The binder covers a largely hydrophobic stretch of helices on a cell division ZapA family protein from Eubacteriales, along with neighboring loops and a rim of charged side chains.

Target sequence: MINDIIEIKLNGKTYRARLDMGAIAAAQFDVQKVKENMTVVEMFDSIKKENYKVINSLIIESIKRCHPQLTTEDILEDMKLKEKSVIMGQVAELIKASLPIDEDKKKEME

The starting design is a three-helix minibinder of 63 residues: SVIEEALDLYRRASRRARSKREREIIKAMVKAFIYLAMPDYDEEDADEAMEEIVEEYKKEVAQ

Folding the sequences together gives this model.
Amino acid sequence: MINDIIEIKLNGKTYRARLDMGAIAAAQFDVQKVKENMTVVEMFDSIKKENYKVINSLIIESIKRCHPQLTTEDILEDMKLKEKSVIMGQVAELIKASLPIDEDKKKEME
Amino acid sequence: SVIEEALDLYRRASRRARSKREREIIKAMVKAFIYLAMPDYDEEDADEAMEEIVEEYKKEVAQ
């Protein structure tokens, strides 16, 4: 089993989140509704320009991977502007946990 | 450090990559991580750090 799930806290609630290729594809689809033809590379590159649609979509779709019953609207209610810096740190942790490193088998064996 | 961590992430993920497209996605993800984890970095600093990481990995692979 892949151990790339992290805990994200939004508005005092704890969510499990997983930024896998499914979540990335879902975030890409969501972002393409407002910016036609955005690629995955462009999506991640836009984070340094503080593209909050991208940032929010990555978090939301990552949470939905672990909580398939939740809707985008359910999660958005807990994403408060006052917690912006926390949210950005959580995206960093999602990205770090999600990278397909060569040690996945080692983690299961240990 | 964040930069040493980013190099390690890039190195490990790049060994798993099966295509040039996957390597480009990994590069974009690591660059985003640098920017998000280093709040005093502007986008030029993150780009520069990422290019140094890419060049270091290329040297390792060429050996």
């Amino acid at each position: 089993m892949i151990n790339d799930i992290i805990e994200i806290k939004l508005n005092g609630k704890t969510y499990r989140a997983r930024l896998d290729m499914g979540a990335i594809a879902a975030a890409q689809f969501d972002v393409q509704k407002v910016k036609e033809n955005m690629t995955v590379v462009e999506m991640f590159d836009s984070i340094k320009k503080e593209n909050y649609k991208v940032i929010n979509s990555l978090i939301i779709e990552s949470i939905k991977r672990c909580h398939p019953q939740l809707t985008t609207e359910d999660i958005l209610e807990d994403m408060k502007l006052k917690e912006k810096s926390v949210i950005m740190g959580q995206v960093a942790e999602l990205i770090k946990a999600s990278l397909p490193i060569d040690e996945d088998k080692k983690k299961e064996m240990e | 450090s964040v930069i040493e961590e980013a190099l390690d992430l890039y190195r490990r993920a790049s060994r798993r990559a099966r295509s040039k497209r996957e390597r480009e996605i990994i590069k974009a993800m690591v660059k985003a991580f640098i920017y998000l984890a280093m709040p005093d970095y502007d986008e030029e600093d993150a780009d520069e750090a990422m290019e140094e990481i890419v060049e270091e990995y290329k040297k390792e692979v060429a050996q």

All structures and outcomes here are computed rather than measured, with changes in binding reflecting how a predictive model rates each interface. Each mutant is made from the baseline, the best binder so far, and compared with it.

## Mutant 1

Problem: Binder Arg16, on helix 1, rests against target Pro100 and Ile101 and hydrogen-bonds to the latter's backbone. Binder Ala28, on helix 2, touches target Val41. What do Arg16Phe and Ala28His do together?

Solution: The mutant scores level with the baseline, which stays. Phe16 keeps the packing without the hydrogen bond, and His28 reaches target Asp45 as well as Val41. That bond may be dispensable, or new contacts may offset its loss.

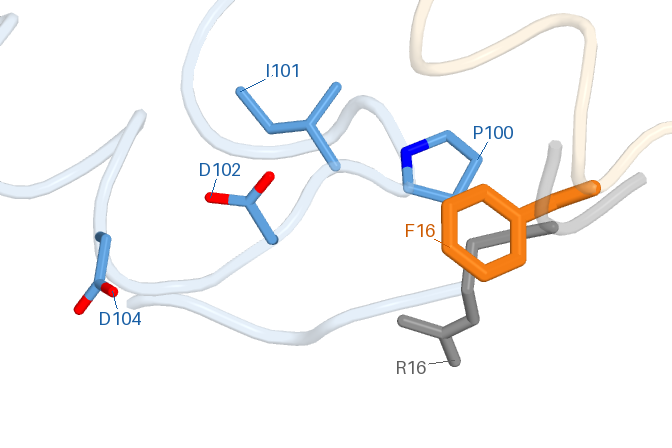
Arg16Phe is shown with the old side chain in gray, the new in orange, and target Pro100, Ile101, Asp102 and Asp104 in blue. Only one of the repeated predictions is pictured each time, with dashes for its possible hydrogen bonds; only those that persist from model to model count as bonds in the text.

## Mutant 2

Problem: On helix 1, Ala13 touches target Leu99 and Pro100, Arg15 forms a salt bridge with target Asp102, and Arg16 meets target Pro100 and Ile101. How do Ala13Val, Arg15Tyr and Arg16Leu fare?

Solution: They are predicted to diminish binding. Val13 keeps only target Leu99, Tyr15 has no stable partner, and Leu16 grazes target Ile101. Together they probably loosen the hold on this loop.

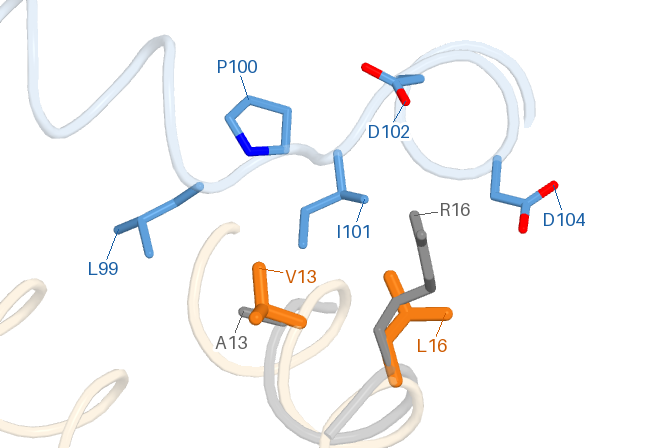
Arg16Leu and Ala13Val appear beside target Leu99, Pro100, Ile101 and Asp102.

## Mutant 3

Problem: On helix 2, Tyr35 lies against target Ile47 and Lys48, hydrogen-bonding to Glu50 and the Lys48 backbone. Binder Leu36 nestles among target Ile47, Met88, Val91 and Ala92, and binder Ala13 meets target Leu99 and Pro100. What follows from Ala13Ile, Tyr35Gln and Leu36Trp?

Solution: The combination is computed to be strongly unfavorable. The binder cannot be placed reliably, so its new contacts are unknown. Tryptophan may overfill the leucine's site, but no mutation is isolated.

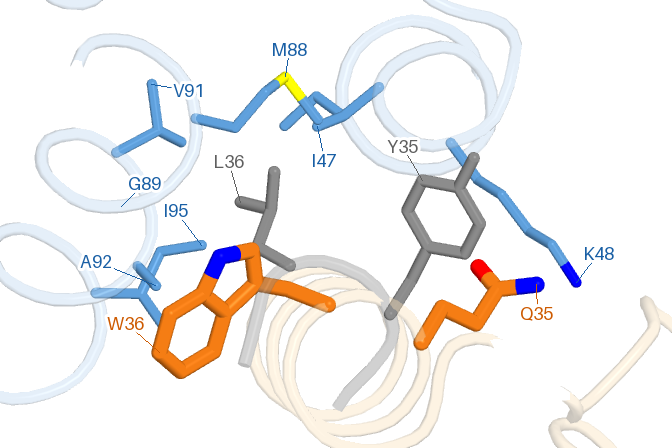
Leu36Trp and Tyr35Gln are drawn with target Ile47, Lys48, Met88, Val91 and Ala92.

## Mutant 4

Problem: Arg12, on helix 1, touches target Ile101 and pairs with target Glu103. On helix 2, Ile25 meets target Val40, and Met29 contacts target Phe44, Ile95 and Leu99. What happens with Arg12Leu, Ile25Trp and Met29Val?

Solution: This mutant scores far below the baseline, with no trustworthy arrangement of the complex. One possible cause is that short, branched valine cannot fill methionine's space.

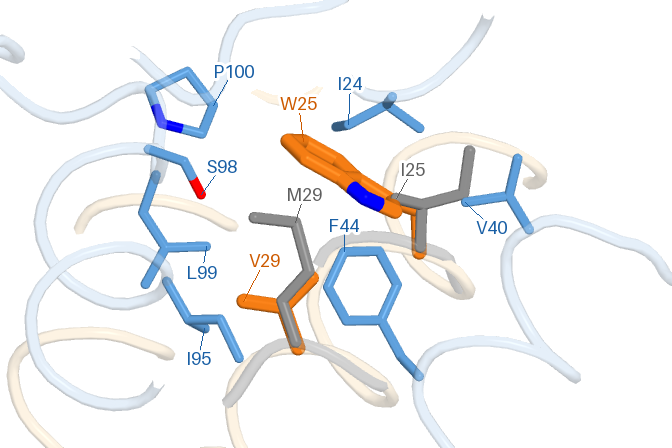
Met29Val and Ile25Trp are shown near target Val40, Phe44, Ile95 and Leu99.

## Mutant 5

Problem: Ser14, on helix 1, has no consistent target contact. What does Ser14Ala do?

Solution: Predicted binding is essentially unchanged. Alanine also stays clear of the target, suggesting that the hydroxyl adds little to the interface.

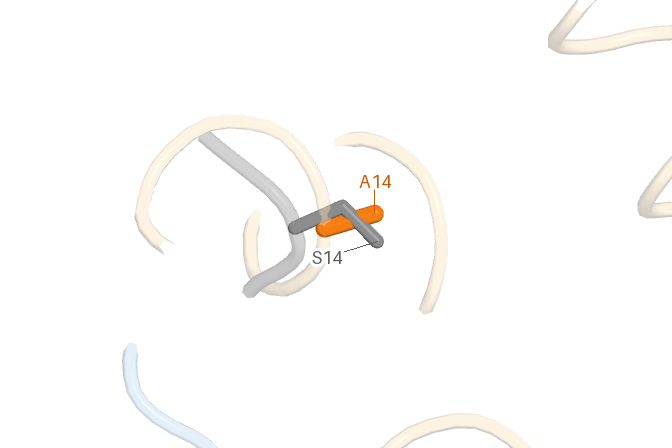
Ser14Ala is shown with no target residue close enough to draw.

## Mutant 6

Problem: The methyl group of binder Ala13 touches target Leu99 and Pro100. How does Ala13Gly compare?

Solution: It scores about the same as the baseline. Glycine only brushes target Pro100, but binder Arg12 now leans on that proline, perhaps compensating.

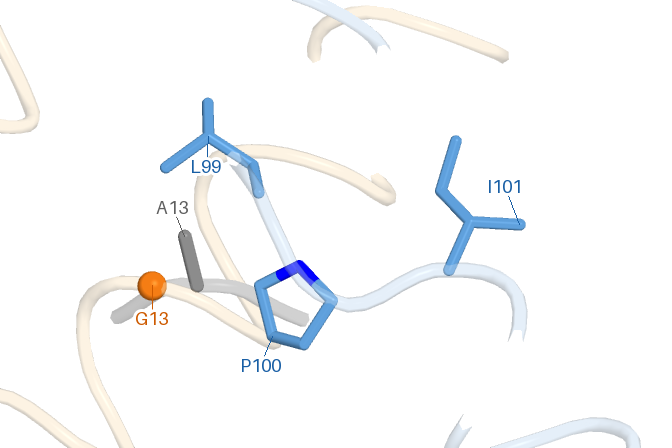
Ala13Gly appears with target Leu99, Pro100 and Ile101.

## Mutant 7

Problem: On helix 1, Leu9 lies against target Lys96 and Leu99, while Arg15 pairs with target Asp102. What is the effect of Leu9Trp with Arg15Lys?

Solution: The pair is expected to hurt. Trp9 trades target Lys96 for Ile95, and Lys15 loses the salt bridge despite keeping the charge. Either the bulky ring or lysine's shorter reach could be responsible.

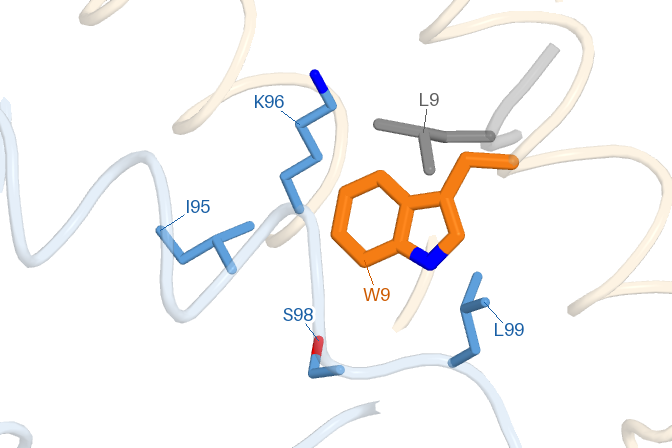
Leu9Trp is drawn beside target Ile95, Lys96, Ser98 and Leu99.

## Mutant 8

Problem: Ile26, on helix 2, lightly contacts target Leu99 and Pro100. What comes of Ile26Val?

Solution: The mutation is computed to be roughly neutral. Valine skims only target Leu99, and trimming such a marginal contact probably costs little.

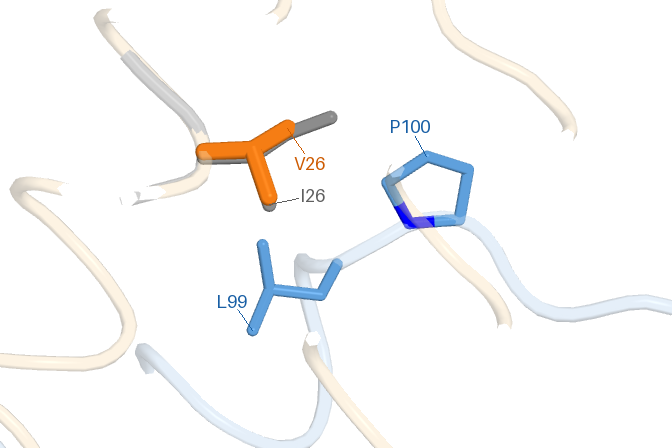
Ile26Val is shown with target Leu99 and Pro100.

## Mutant 9

Problem: Binder Arg15 pairs with target Asp102, and binder Met29 sits against target Phe44, Ile95 and Leu99. How do Arg15Glu and Met29Ile fare?

Solution: They are predicted to diminish binding sharply. Glu15 loses the salt bridge. Ile29 keeps methionine's partners, but binder Phe33 loses target Ala92. Charge reversal near an acidic loop and branching close to the backbone at position 29 may both contribute.

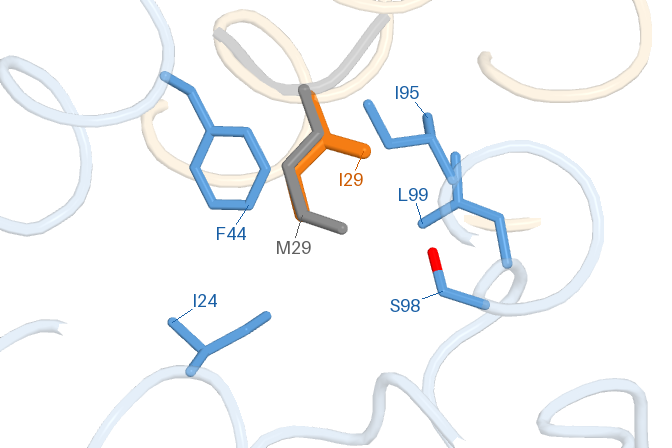
Met29Ile appears among target Phe44, Ile95 and Leu99.

## Mutant 10

Problem: Ala32, on helix 2, touches target Ile47, and binder Arg15 bridges to target Asp102. What do Arg15Glu and Ala32Val do?

Solution: The mutant scores below the baseline. Val32 adds target Phe44 and Ile95, but the salt bridge disappears and binder Tyr35 loses target Ile47 and Glu50. Valine may crowd its neighbors, although the charge reversal alone could explain the result.

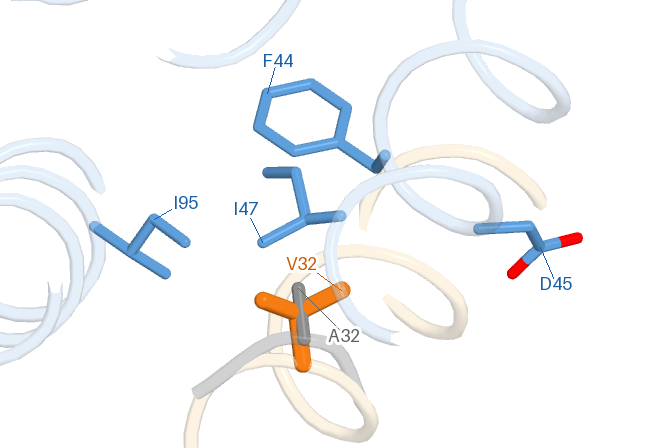
Ala32Val is drawn with target Phe44, Asp45, Ile47 and Ile95.

## Mutant 11

Problem: Binder Arg16 contacts target Pro100 and Ile101, including the Ile101 backbone. What happens with Arg16Ala?

Solution: It is expected neither to help nor to hurt. Alanine retains only target Pro100, which suggests, as mutant 1 does, that arginine's hydrogen bond is dispensable.

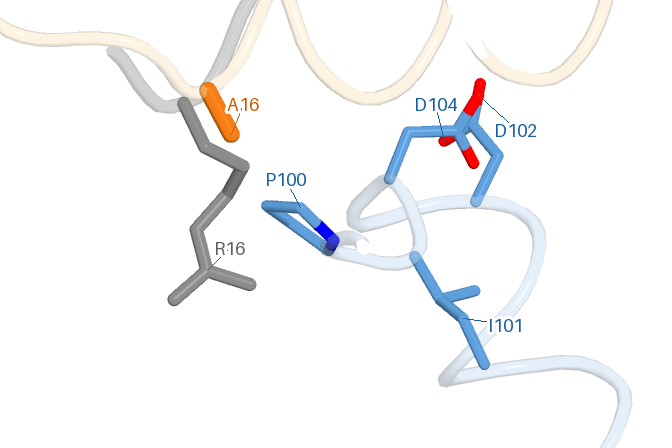
Arg16Ala is shown beside target Pro100, Ile101, Asp102 and Asp104.

## Mutant 12

Problem: Binder Leu36 occupies the site lined by target Ile47, Met88, Val91 and Ala92. How does Leu36Ile compare?

Solution: It scores on a par with the baseline. Isoleucine keeps the same partners, and its matching size and hydrophobicity seem sufficient, even though binder Tyr35 loses target Ile47 and Glu50.

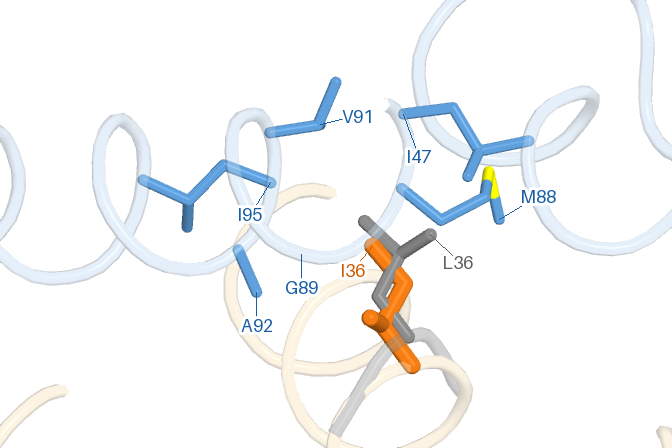
Leu36Ile appears with target Ile47, Met88, Val91 and Ala92.

## Mutant 13

Problem: With binder Leu36 again against target Ile47, Met88, Val91 and Ala92, what does Leu36Met do?

Solution: It is computed to be unfavorable. Methionine touches the same residues, and only the distant contact of binder Arg16 with target Pro100 is lost, as with isoleucine. The contacts do not explain the difference; the site may prefer a compact, branched side chain.

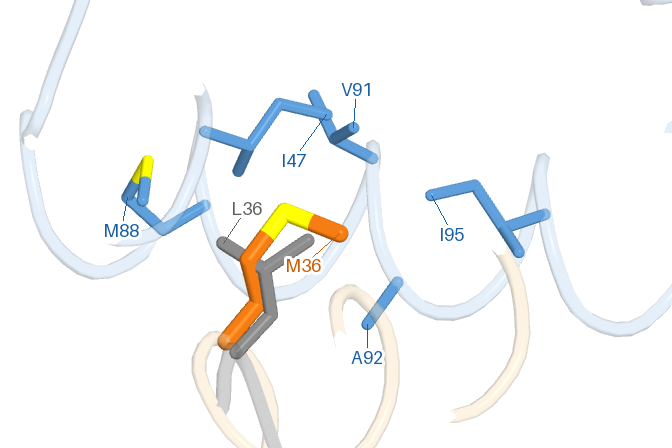
Leu36Met is drawn among target Ile47, Met88, Val91 and Ala92.

## Mutant 14

Problem: Binder Tyr35 touches target Ile47 and Lys48, with hydrogen bonds to Glu50 and the Lys48 backbone. Arg21 on helix 2 and Ala46 on helix 3 lack stable target contacts. What follows from Arg21Asn, Tyr35Phe and Ala46Val?

Solution: They are predicted to boost binding, and this mutant replaces the starting design as the baseline. Phe35 keeps the packing without the hydrogen bonds, while Asn21 and Val46 find no lasting partners. Binder Ile26 and Val30 settle against target Pro100 and Leu99, respectively, and binder Lys31 loses its salt bridge to target Asp45. The binder may sit more snugly, but no single mutation can take credit.

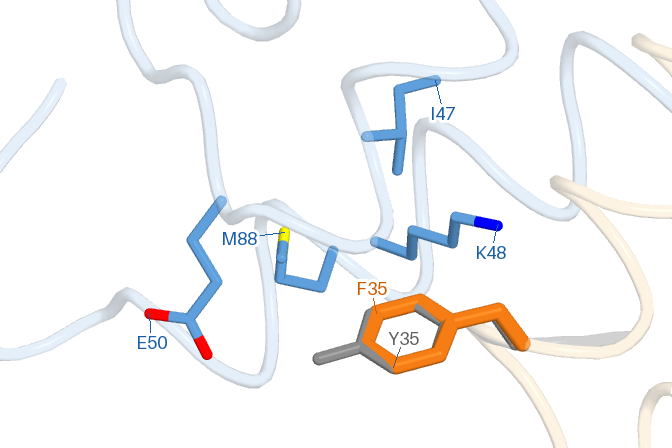
Tyr35Phe is shown with target Ile47, Lys48, Glu50 and Met88.

## Mutant 15

Problem: In this baseline, binder Arg12 touches target Ile101 and lies near target Lys105. What is the effect of Arg12Asn?

Solution: It is expected to help and is carried forward. Asn12 contacts target Ile101 and Lys105 and hydrogen-bonds to the backbone and side chain of target Asp102. Binder Asp8 gains a salt bridge with target Lys105, and binder Leu9 reaches target Met109. Relief of charge repulsion and the new polar bonds likely both contribute.

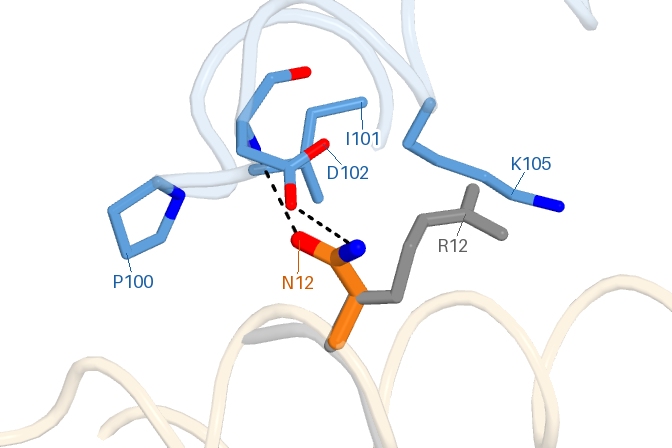
Arg12Asn appears beside target Pro100, Ile101, Asp102 and Lys105.

## Mutant 16

Problem: Binder Leu9 now touches target Lys96, Leu99, Ile101 and Met109. Binder Ile25 meets target Val40, and binder Phe35 covers target Ile47 and Lys48. How do Leu9Phe, Ile25Met and Phe35Ala fare?

Solution: The mutant scores below the baseline. Phe9 exchanges target Leu99 and Met109 for Lys105, which loses its bridge to binder Asp8. Met25 adds target Met21, while Ala35 loses target Ile47. Removing one ring or introducing the other could account for the decline.

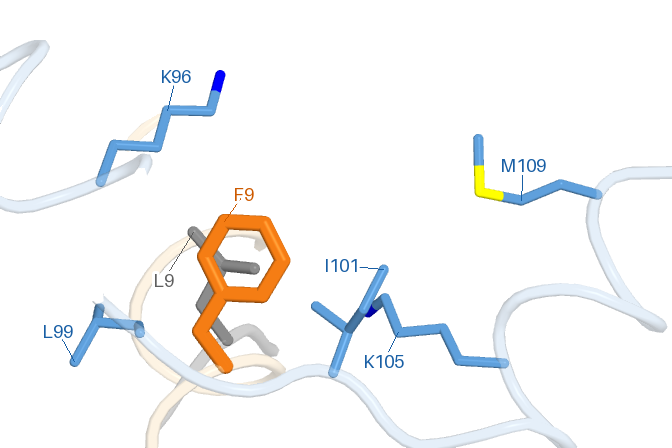
Leu9Phe is drawn with target Lys96, Leu99, Ile101, Lys105 and Met109.

## Mutant 17

Problem: Binder Asn12 touches target Ile101 and Lys105 and hydrogen-bonds to target Asp102. What does Asn12Asp do?

Solution: It is predicted to diminish binding. Asp12 forms a salt bridge with target Lys105, but binder Asp8 loses its own, and the bonds to target Asp102 vanish. Asparagine's amide can donate hydrogen bonds, which probably suits this acidic neighbor better than a negative charge.

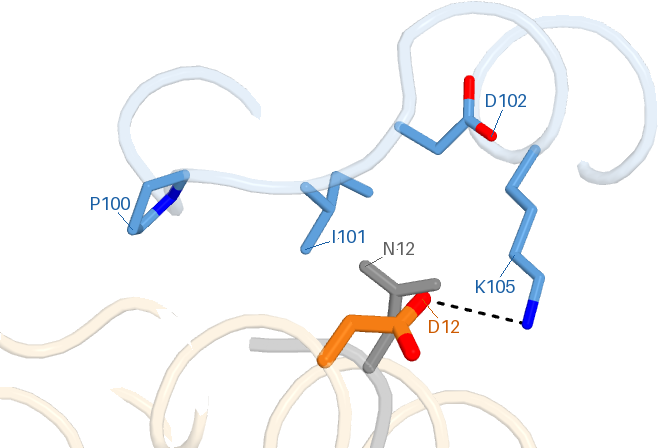
Asn12Asp is shown near target Pro100, Ile101, Asp102 and Lys105.

## Mutant 18

Problem: Neither Lys31 on helix 2 nor Glu48 on helix 3 of the binder holds a stable target contact in this baseline. What comes of Lys31Gly with Glu48Arg?

Solution: The pair is computed to be favorable and joins the baseline. Neither new residue engages the target. Binder Ala28 gains target Phe44 and binder Phe35 gains target Glu50, while binder Leu9 and Asn12 lose target Ile101. A small repositioning is plausible, but the contacts leave the cause unclear.

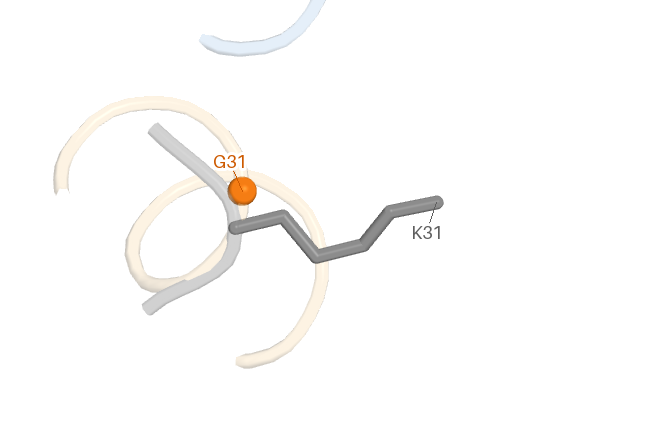
Lys31Gly appears with no target residue near enough to draw.

## Mutant 19

Problem: Binder Ala13 now touches target Pro100, while Lys59 on helix 3 has no regular target partner. What happens with Ala13Gly and Lys59Ala?

Solution: The mutant scores about even with the baseline, which is retained. Gly13 grazes target Pro100, Ala59 stays clear, and binder Asn12 regains target Ile101. The methyl group at position 13 again seems optional.

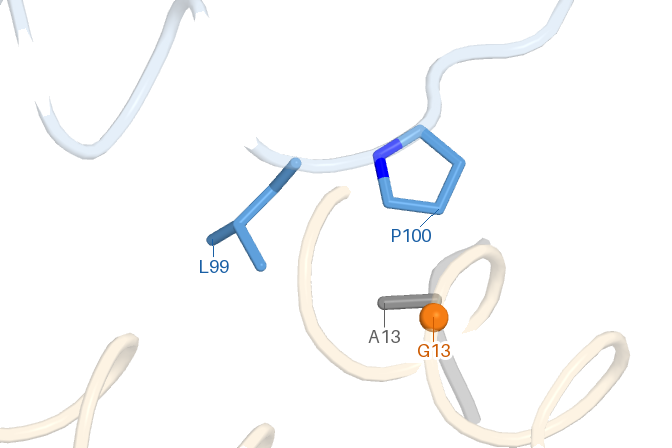
Ala13Gly is drawn beside target Leu99 and Pro100.

## The final design

The overall best is mutant 18, which scores far above the starting design and has a confidently predicted interface. It carries Arg12Asn, Arg21Asn, Lys31Gly, Tyr35Phe, Ala46Val and Glu48Arg.

Final sequence: SVIEEALDLYRNASRRARSKNEREIIKAMVGAFIFLAMPDYDEEDVDRAMEEIVEEYKKEVAQ

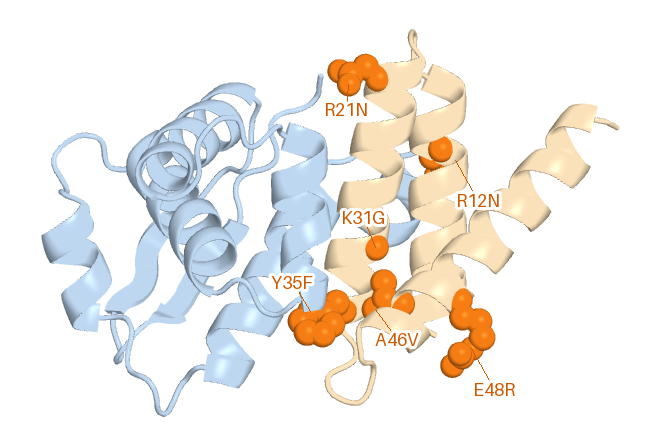
The final complex shows the target in pale blue and the binder in pale orange, with side chains that differ from the start as orange spheres.

The predictions favor a hydrophobic face on binder helix 2. Met29 lies against target Phe44, Ile95 and Leu99, and leucine or isoleucine at position 36 fits among target Ile47, Met88, Val91 and Ala92. Binder Ile25, Ala28, Ala32 and Phe33 fill out this face, along with an aromatic ring at position 35, whose hydroxyl appears unnecessary.

On helix 1, they favor Leu9 against target Lys96 and Leu99, and neutral, polar asparagine at position 12. That is the only gain traced to a single mutation, although Asn12 is not among the final model's firm contacts. Around the rim, acidic binder residues meet target lysines: Glu5 with Lys96, Asp8 with Lys105, Glu43 with Lys49, and Asp47 with Lys48. Binder positions 14, 16 and 26 tolerate some change, and position 13 accepts alanine or glycine.

The predictions argue directly against methionine at binder position 36 and aspartate at 12. Less certainly, because these mutations come only in combinations, they disfavor replacing Arg15, removing the ring at 35, placing valine or isoleucine at 13 or 29, placing valine at 32, and introducing aromatic bulk at 9, 25 or 36.